Student: An arginine on one of this nuclease's helices meets both chains of my antibody Fv, and I want to understand the site around it.

The nuclease target is: MTEAKYQSELIKKLRLLFPDCVILKNDPGYLQGVPDLVIFNGDRYAFLEVKASETSPTRPNQVYYVELFNKMSFADFIHPSNEEEVLSALRRALCGI

The starting design is: VH: EVQLVESGGGLVQPGGSLRLSCAASGFTLSSYDMHWVRQAPGKGLEWVASILPSRGVISYADSVKGRFTISADTSKNTAYLQMNSLRAEDTAVYYCARTDLLSIAYWGQGTLVTVSS VL: DIQMTQSPSSLSASVGDRVTITCRASQSVGYFLAWYQQKPGKAPKLLIYSAIVRQSGVPSRFSGSRSGTDFTLTISSLQPEDFATYYCQQGASDPLTFGQGTKVEIK

Structure prediction before any mutation:
């Protein structure tokens, strides 16, 4: 599965789990390495960097921004093999639990 | 195929201990929220405990805190529920369960724990 | 803790009837509400997750709806295999909590 196809399927799942959320796709051309997705759920937010697989490379700028945004709220890399684990942490962040 | 098989249930006296096991197959246990849910005879479902092994996140119901310990051995792909200081009200069928899209979707067959003199 | 108040505790219905079961959360759970079916001697089976989404393999006669903290499971045309006990469960906050159950019996 391509990263773009996985991202599309993930967005569908996010909307099923958080029907009232707003999902933005970040422009890679402005701040290189910023996570692909920002998810807003009410007054809460989180970031996801989407990877096609567990072995997909991460770039230093991606690691930097995931770490930075994780200090503000929740941010992580997500791929098919850790998806449920990351969604569990994401629910806690977006729902205040 | 996702499968969960509980074992370790039985008859135990009040104040006694039992360890339940949940052998998982078809998925890597460390990556999923695992739950124990119990059902007393003729009664409804009661959530007991959960663990997300990869992140070390553990939760318990108030009725079992301090007496029960949930754990996982990722090398054996197995979750455990150590039950100490057992009481008559702990008598139930204990189910091991796993989430899919954050809802409990896969359940084992259950193992009966009877706490009686 | 979030309490789930489910009603009715039991009901009798005939094959072909429309059946409605309700569940009220004591505080907001968003869409983190699931419905389960349980037959005697069996583990529960997930029917509906995210309050409104049917699990794969679940017949289209089952549907869920949400209005604030009030949730409804509807069986549009009851079938013989639908006589069971139904539970709602909130998944928004620990401890996870279930409704007390609704037994659907043949009449």
């Amino acid at each position: 599965m391509t990263e773009a196809k996985y991202q599309s399927e993930l967005i569908k799942k996010l909307r099923l789990l958080f029907p009232d959320c707003v999902i933005l796709k970040n422009d890679p051309g402005y701040l290189q390495g910023v996570p692909d997705l920002v998810i807003f759920n009410g007054d809460r937010y989180a970031f996801l960097e989407v990877k096609a697989s567990e072995t997909s490379p991460t770039r230093p700028n991606q690691v930097y921004y995931v770490e930075l945004f994780n200090k503000m709220s929740f941010a992580d890399f997500i791929h098919p093999s850790n998806e449920e684990e990351v969604l569990s942490a994401l629910r806690r962040a977006l729902c205040g639990i | 195929e996702v499968q969960l098989v509980e074992s370790g249930g039985g008859l135990v006296q009040p104040g006694g201990s039992l360890r339940l096991s949940c052998a998982a197959s078809g998925f890597t246990l460390s990556s999923y929220d695992m739950h124990w849910v119990r059902q007393a005879p003729g009664k409804g479902l009661e959530w007991v405990a959960s663990i997300l092994p990869s992140r070390g996140v553990i939760s318990y119901a108030d009725s079992v805190k301090g007496r029960f310990t949930i754990s996982a051995d990722t090398s054996k792909n197995t979750a455990y529920l150590q039950m100490n200081s057992l009481r008559a009200e702990d008598t139930a069928v204990y189910y091991c369960a796993r989430t899919d899209l954050l809802s409990i979707a896969y359940w084992g067959q259950g193992t009966l724990v009877t706490v009686s003199s | 803790d979030i309490q789930m108040t489910q009603s009715p505790s039991s009901l009798s219905a005939s094959v072909g009837d429309r059946v409605t079961i309700t569940c009220r959360a004591s505080q907001s759970v968003g869409y983190f509400l699931a419905w389960y079916q349980q037959k005697p001697g069996k583990a529960p089976k997930l029917l509906i997750y995210s309050a409104i989404v049917r699990q794969s393999g679940v017949p289209s006669r089952f549907s869920g709806s949400r209005s604030g903290t009030d949730f409804t499971l509807t069986i549009s045309s009851l079938q013989p295999e639908d006589f069971a006990t139904y539970y709602c469960q909130q998944g928004a906050s620990d401890p996870l909590t279930f409704g007390q159950g609704t037994k659907v019996e043949i009449k």

Tutor: That is target Arg91. We'll call the binder's heavy and light chains HC and LC, numbering sequentially along each chain. All structures and binding effects here are computed rather than measured, so they may be mistaken.

Student: In CDR-H2, HC Ser54 hydrogen-bonds to target Glu85. In CDR-H3, HC Leu102 packs against target Leu17, Leu87, Ser88 and Arg91. Would HC Ser54Tyr/Leu102Tyr make the binder better?

Tutor: Probably not; it looks far worse. No reliable binding arrangement emerges, so we have no contacts to interpret. Tyrosine may be too bulky at either position.

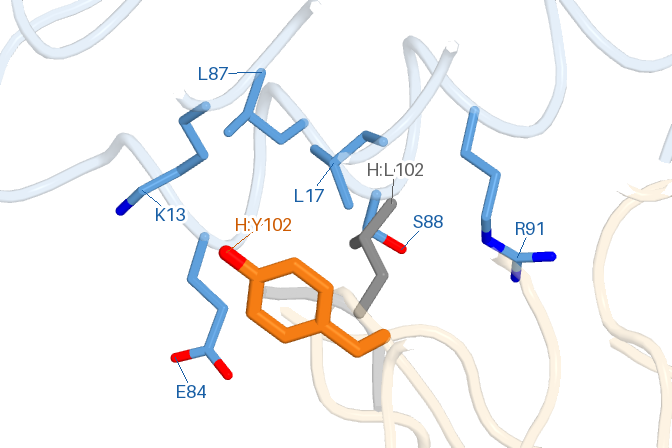
HC Leu102Tyr with target Leu17, Leu87, Ser88 and Arg91, showing the old side chain in gray, the new in orange and the target in blue. In every panel, a dashed line is a polar contact in that particular model; the text counts only contacts that most of the models share.

Student: HC Leu52, in CDR-H2, rests on target Glu85. HC Leu101 touches target Lys13 and bonds through its backbone to Glu84. If HC Leu52Tyr/Leu101Ile were made, would binding suffer?

Tutor: Yes, predicted binding suffers badly. Ile101 reaches target Leu17, but Tyr52 finds no lasting contact. HC Ser54 loses its hydrogen bond and HC Arg55 its salt bridge to target Asp76, suggesting that CDR-H2 is unsettled.

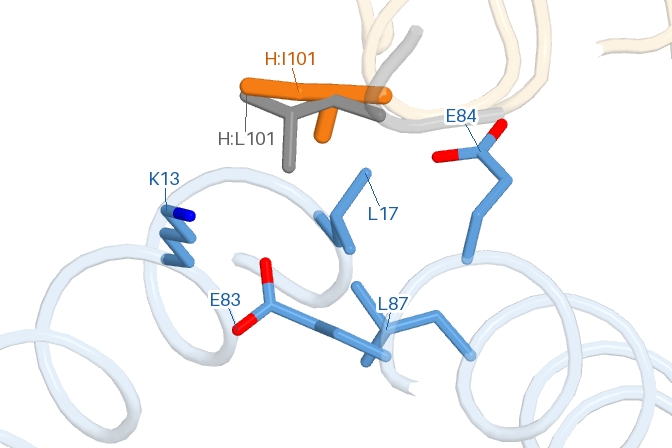
HC Leu101Ile near target Lys13, Leu17, Glu84 and Leu87.

Student: HC Ser31 grazes target Ser81, Glu84 and Glu85, HC Ile104 has no stable target contact, and LC Phe32 lies against target Phe18, Arg91 and Cys95. Does HC Ser31Lys/Ile104Leu with LC Phe32Leu at least match the starting design?

Tutor: Yes, it is predicted to surpass it and becomes the working design. LC Leu32 keeps Phe18, while HC Leu101 gains target Leu17 and HC Leu102 gains Phe18. Leu104 stays off the target. The smaller LC residue may let CDR-H3 settle in, and Lys31, though only brushing the surface, may suit the nearby glutamates. Their contributions can't be separated.

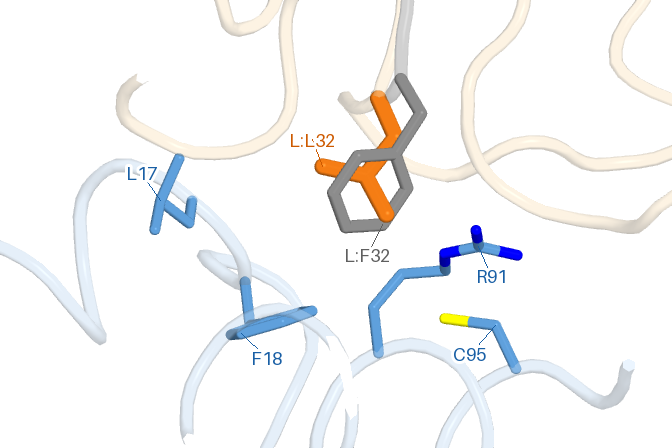
LC Phe32Leu with target Leu17, Phe18, Arg91 and Cys95.

Student: HC Asp33, in CDR-H1, touches target Ser88 and forms a salt bridge with Arg92. LC Ser50, in CDR-L2, hydrogen-bonds to target Leu16's backbone. Would HC Asp33Thr with LC Ser50Gly improve things?

Tutor: Probably not; it looks much worse. Thr33 hydrogen-bonds to Ser88 but has no charge to pair with Arg92, and Gly50 lacks a hydroxyl for Leu16. Either loss could matter.

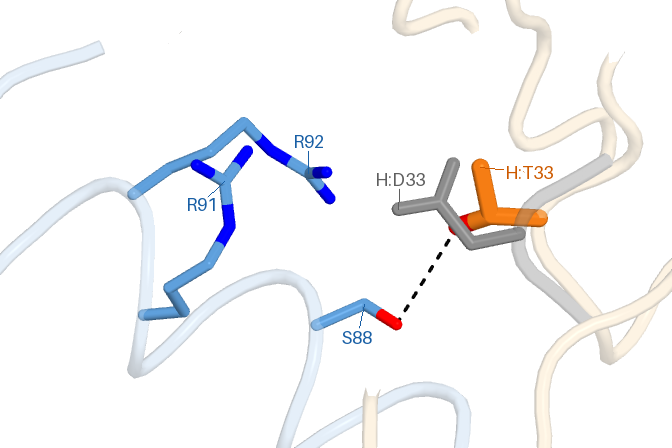
HC Asp33Thr with target Ser88, Arg91 and Arg92.

Student: HC Asp100 sits near the like charge of target Glu84, and LC Leu32 contacts target Phe18. Would binding suffer with HC Asp100His and LC Leu32Trp?

Tutor: Yes, the predicted loss is large. His100 hydrogen-bonds to Glu84, and Trp32 touches Leu17, Phe18 and Arg91 and bonds to Leu17's backbone. However, HC Leu102 loses target Leu17 and Phe18. The big ring may crowd it out, so added contacts can carry a cost.

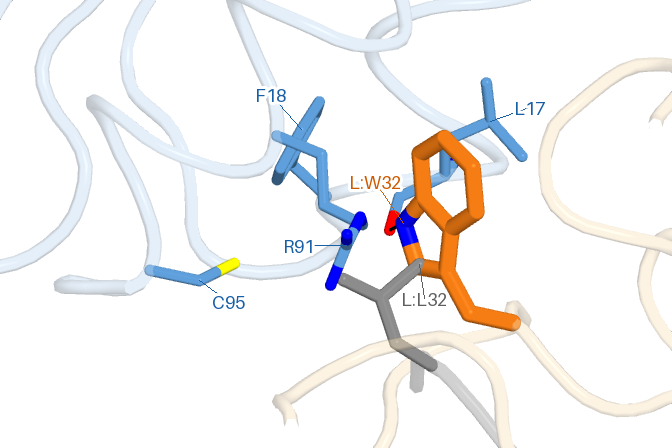
LC Leu32Trp with target Leu17, Phe18, Arg91 and Cys95.

Student: HC Asp100 still neighbors target Glu84, HC Leu102 sits among target Leu17, Phe18, Leu87 and Arg91, and LC Tyr31 rests on target Pro19. Does HC Asp100Asn/Leu102Phe with LC Tyr31Val equal the working design?

Tutor: No, it is predicted to fall far short. Phe102 keeps the same partners, Val31 keeps Pro19, and Asn100 only skims Glu84. LC Ser50 loses its hydrogen bond, perhaps because the ring shifts the fit, but the contacts explain little of the drop.

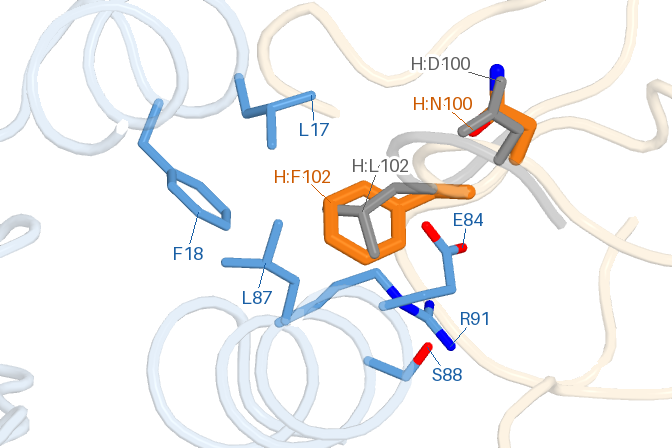
HC Asp100Asn/Leu102Phe with target Leu17, Phe18, Glu84, Leu87 and Arg91.

Student: HC Ser50 hydrogen-bonds to target Arg92, and LC Ser50 to target Leu16's backbone. Would HC Ser50Glu with LC Ser50Trp make a better binder?

Tutor: Probably not; it looks far worse. Glu50 forms salt bridges with Arg91 and Arg92, and Trp50 covers target Lys13, Leu16 and Leu17. But HC Leu101 loses Leu17, HC Leu102 loses Phe18, and LC Arg66 loses its salt bridge to target Asp20. The added bulk may displace better contacts.

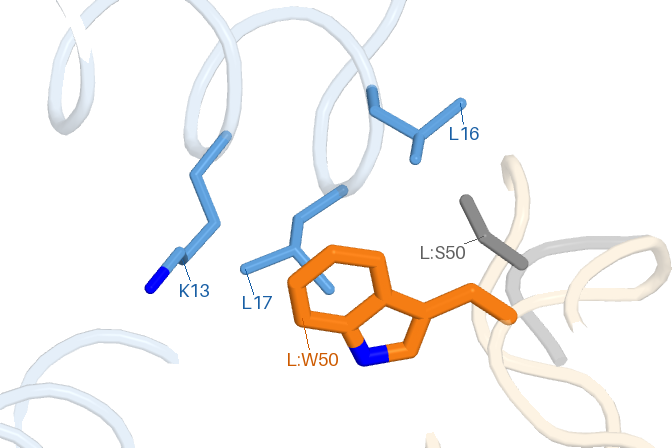
LC Ser50Trp with target Lys13, Leu16 and Leu17.

Student: HC Arg55 forms salt bridges with target Asp76 and Glu85 and touches Phe74 and Ala89. HC Thr99 just brushes target Glu84 and Ser88. Would HC Arg55His/Thr99Arg hurt binding?

Tutor: Yes, severely, by the prediction. His55 touches Glu85 and Ala89 without the salt bridges, while Arg99 lands against target Arg91. Lost attraction and new repulsion probably both contribute.

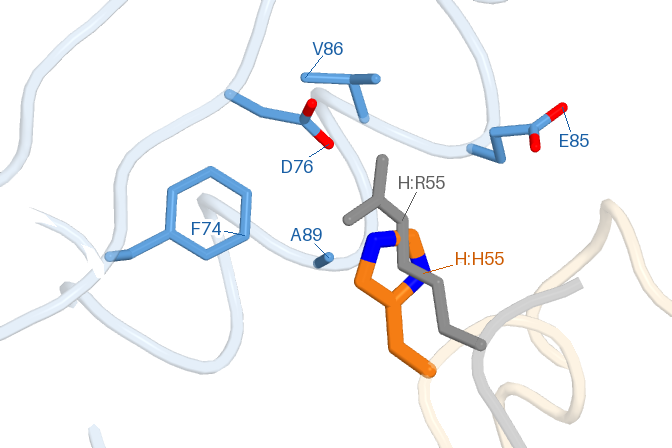
HC Arg55His with target Phe74, Asp76, Glu85 and Ala89.

Student: HC Leu52 leans on target Glu85. LC Asp94, in CDR-L3, pairs with target Arg91 and Arg92 and touches Ile97. Is HC Leu52Gly with LC Asp94Lys at least as good as the working design?

Tutor: No, it is expected to be much weaker. Neither new residue holds a target contact, and HC Asp33 loses its salt bridge too. The arginines likely repel lysine, while glycine leaves no side chain for packing.

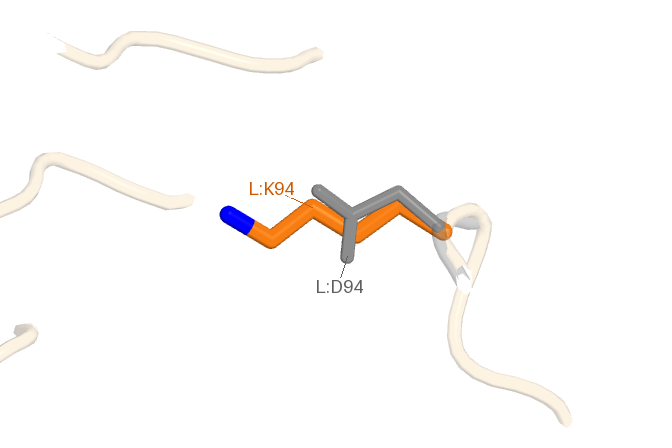
LC Asp94Lys, with the old binder overlaid on the new pose and no target residue near enough to draw.

Student: Would HC Asp33Gln/Leu52Tyr be an improvement? Those residues currently meet target Ser88 and Arg92, and target Glu85, respectively.

Tutor: Probably not; it looks far worse. Gln33 hydrogen-bonds to Ser88, and Tyr52 packs against Glu85 and Ser88 while bonding to Glu85's backbone. These neutral contacts may not repay the lost Arg92 salt bridge, and HC Leu102 also slips off target Phe18.

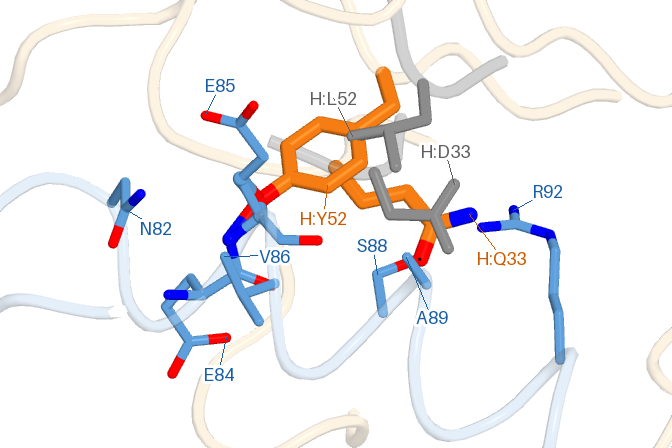
HC Asp33Gln/Leu52Tyr with target Glu85, Ser88, Ala89 and Arg92.

Student: HC Val57, in CDR-H2, lies against target Arg92, and HC Asp100 remains close to target Glu84. If HC Val57Ile/Asp100Glu were made, would binding suffer?

Tutor: No, predicted binding improves, and this becomes the working design. Ile57 stays on Arg92, perhaps covering the hydrocarbon part of its side chain better. Glu100 scarcely touches Glu84, so its extra length may move the charge away. Either could explain the gain.

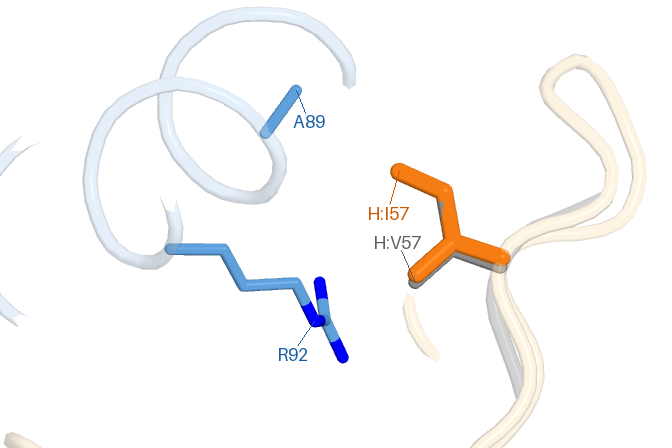
HC Val57Ile with target Ala89 and Arg92.

Student: HC Leu101 touches target Leu17 and bonds through its backbone to Glu84, while LC Ser50 bonds to target Leu16. Does HC Leu101Trp with LC Ser50His clear the new bar?

Tutor: No, it falls short in the prediction. Trp101 keeps those contacts and adds target Lys13. His50 trades the Leu16 bond for packing on Leu17, and LC Val53 loses Leu16. Weaker contact with Leu16 is a plausible cause.

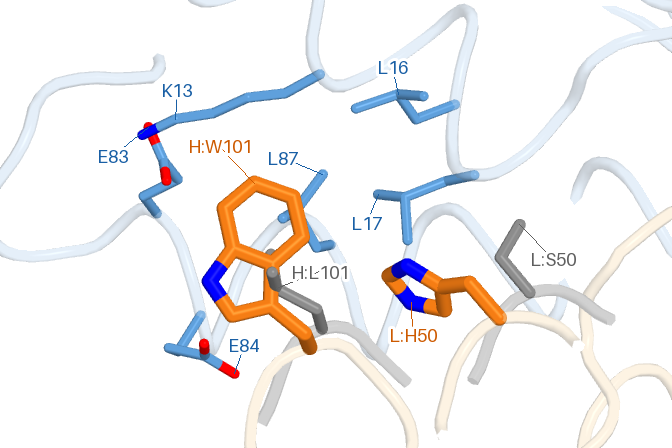
HC Leu101Trp and LC Ser50His with target Lys13, Leu16, Leu17 and Glu84.

Student: HC Leu102 contacts target Leu17, Phe18, Leu87 and Arg91, LC Gly30 grazes target Asp20, and LC Ser50 holds target Leu16. Would HC Leu102Ile with LC Gly30Ala/Ser50Gly be better?

Tutor: Probably not; it looks worse. Ala30 changes little, Gly50 loses the hydrogen bond, and Ile102 retains only Leu17 and Arg91. Isoleucine branches nearer the backbone, which may keep it from filling the patch as leucine does.

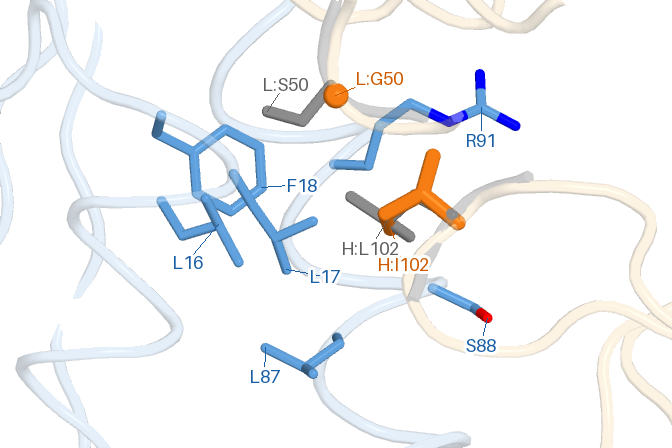
HC Leu102Ile and LC Ser50Gly with target Leu16, Leu17, Phe18, Leu87 and Arg91.

Student: HC Ile57 rests on target Arg92, while HC Leu102 and LC Leu32 share the patch around target Phe18. Would HC Ile57Val/Leu102Glu with LC Leu32Gln harm binding?

Tutor: Yes, predicted binding drops sharply, and no trustworthy arrangement is found. Valine was tolerated earlier, so the likelier cause is putting charged and polar groups against a largely hydrophobic patch.

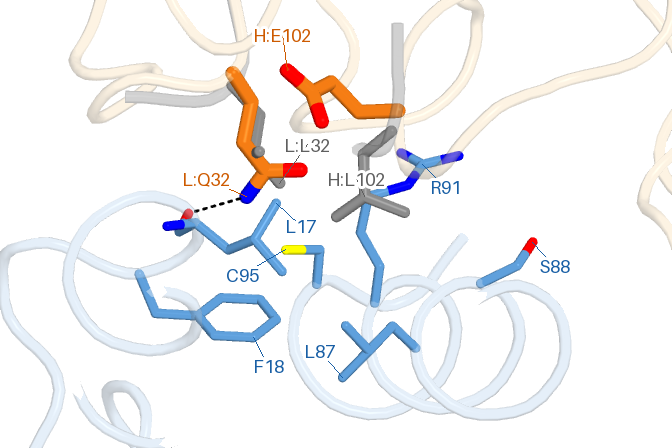
HC Leu102Glu and LC Leu32Gln with target Leu17, Phe18, Leu87 and Arg91.

Student: HC Leu52 touches target Glu85, and HC Glu100 skims target Glu84. Does HC Leu52Trp/Glu100Tyr at least match the working design?

Tutor: No, it is predicted to be far behind. Trp52 hydrogen-bonds to Glu85 and reaches Ala89, and Tyr100 packs against Glu84. HC Arg55 loses its packing on Glu85, which hints at crowding but hardly accounts for so large a drop.

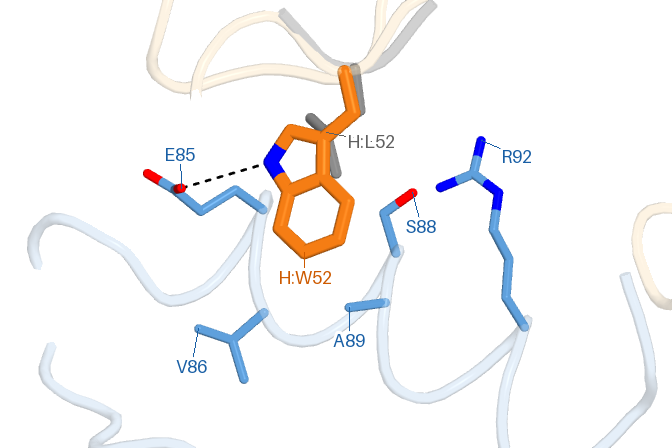
HC Leu52Trp with target Glu85, Ser88, Ala89 and Arg92.

Student: Besides HC Leu52 on target Glu85, LC Tyr31 covers target Pro19 and Asp20, and LC Leu96 brushes target Arg91. Would HC Leu52Arg with LC Tyr31Glu/Leu96Glu help?

Tutor: Probably not; it looks much worse. Glu96 gains a salt bridge to Arg91 and Glu31 keeps Pro19, but Arg52 ends up near target Arg92. That repulsion, along with HC Leu102 losing target Leu87, may outweigh the gain.

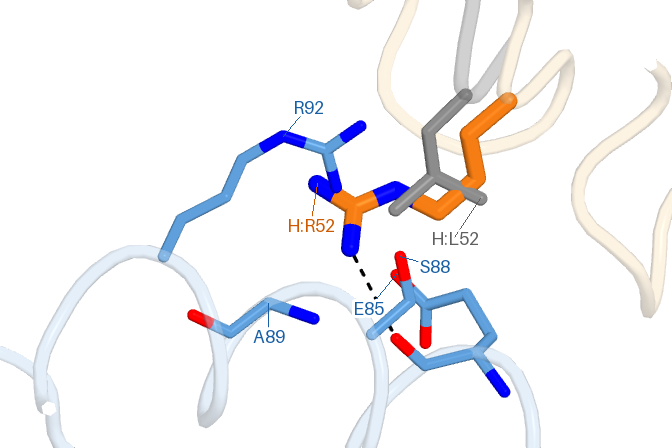
HC Leu52Arg with target Glu85, Ser88, Ala89 and Arg92.

Student: HC Pro53 has no lasting target contact, and LC Ser93, in CDR-L3, grazes target Arg91, Cys95 and Gly96. Would binding suffer with HC Pro53Ala and LC Ser93Val?

Tutor: No, it is predicted to hold about steady, and we keep the working design. Ala53 stays off the target, and Val93 only brushes Arg91, Cys95 and Ile97. HC Leu52 loses Glu85 with no evident net cost.

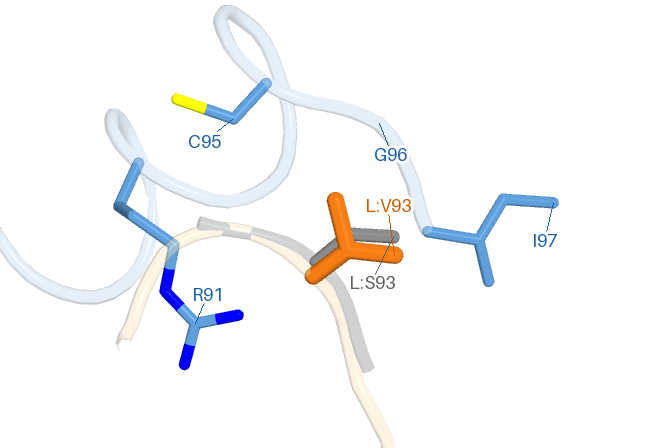
LC Ser93Val with target Arg91, Cys95, Gly96 and Ile97.

Student: LC Tyr31 still covers target Pro19 and Asp20, and LC Ser93 lightly touches target Arg91, Cys95 and Gly96. Does LC Tyr31Ala/Ser93Val meet the working design's standard?

Tutor: Yes, it is predicted to exceed it, and both mutations are kept. Ala31 retains Pro19, Val93 packs against Cys95 and Ile97, and LC Ala92 gains Cys95, though HC Leu52 again loses Glu85. The previous candidate also had Val93, so removing the tyrosine may let CDR-L3 settle closer, or Pro53Ala may have masked a benefit.

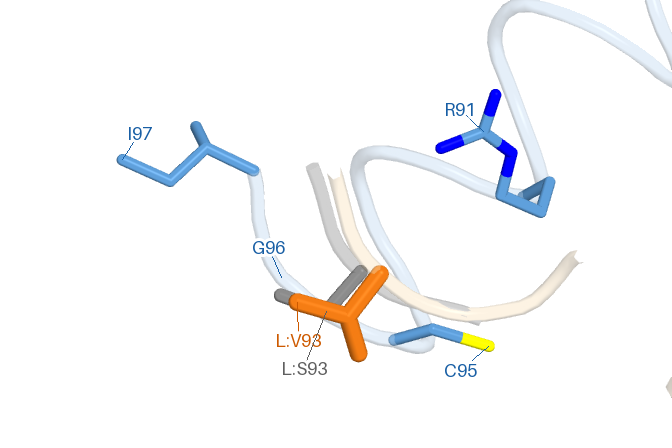
LC Ser93Val beside target Arg91, Cys95, Gly96 and Ile97.

Student: Which design is best overall?

Tutor: That one, carrying HC Ser31Lys/Val57Ile/Asp100Glu/Ile104Leu and LC Tyr31Ala/Phe32Leu/Ser93Val. It is predicted to bind far better than the start, with a confidently modelled interface.

Its sequence is: VH: EVQLVESGGGLVQPGGSLRLSCAASGFTLSKYDMHWVRQAPGKGLEWVASILPSRGIISYADSVKGRFTISADTSKNTAYLQMNSLRAEDTAVYYCARTELLSLAYWGQGTLVTVSS VL: DIQMTQSPSSLSASVGDRVTITCRASQSVGALLAWYQQKPGKAPKLLIYSAIVRQSGVPSRFSGSRSGTDFTLTISSLQPEDFATYYCQQGAVDPLTFGQGTKVEIK

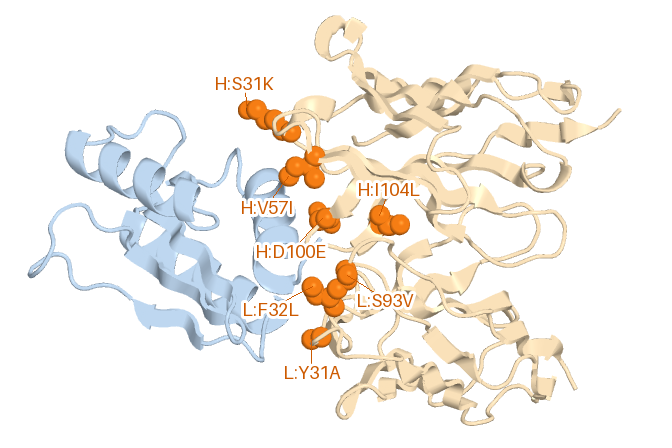
The final complex, with the target pale blue, the binder pale orange and side chains that differ from the start as orange spheres.

Student: So what does this target want from a binder?

Tutor: Mutations came in groups, so individual preferences are inferences. The predictions favor leucines at HC 102 and LC 32 for the hydrophobic patch around target Leu17 and Phe18, with HC Leu101's backbone bonding to target Glu84. They favor aspartates at HC 33 and LC 94 facing target Arg91 and Arg92, and arginine at HC 55 facing target Asp76 and Glu85.

Around that core, they favor serines at LC 50 and HC 54 for hydrogen bonds, isoleucine at HC 57, glutamate at HC 100, and small alanine at LC 31 together with valine at LC 93.

They argue against removing the salt bridges, bringing positive charge near the target's arginines, or putting polar groups into the hydrophobic patch. They also disfavor large rings at HC 52, HC 102, LC 32 and LC 50, even when those rings make new contacts.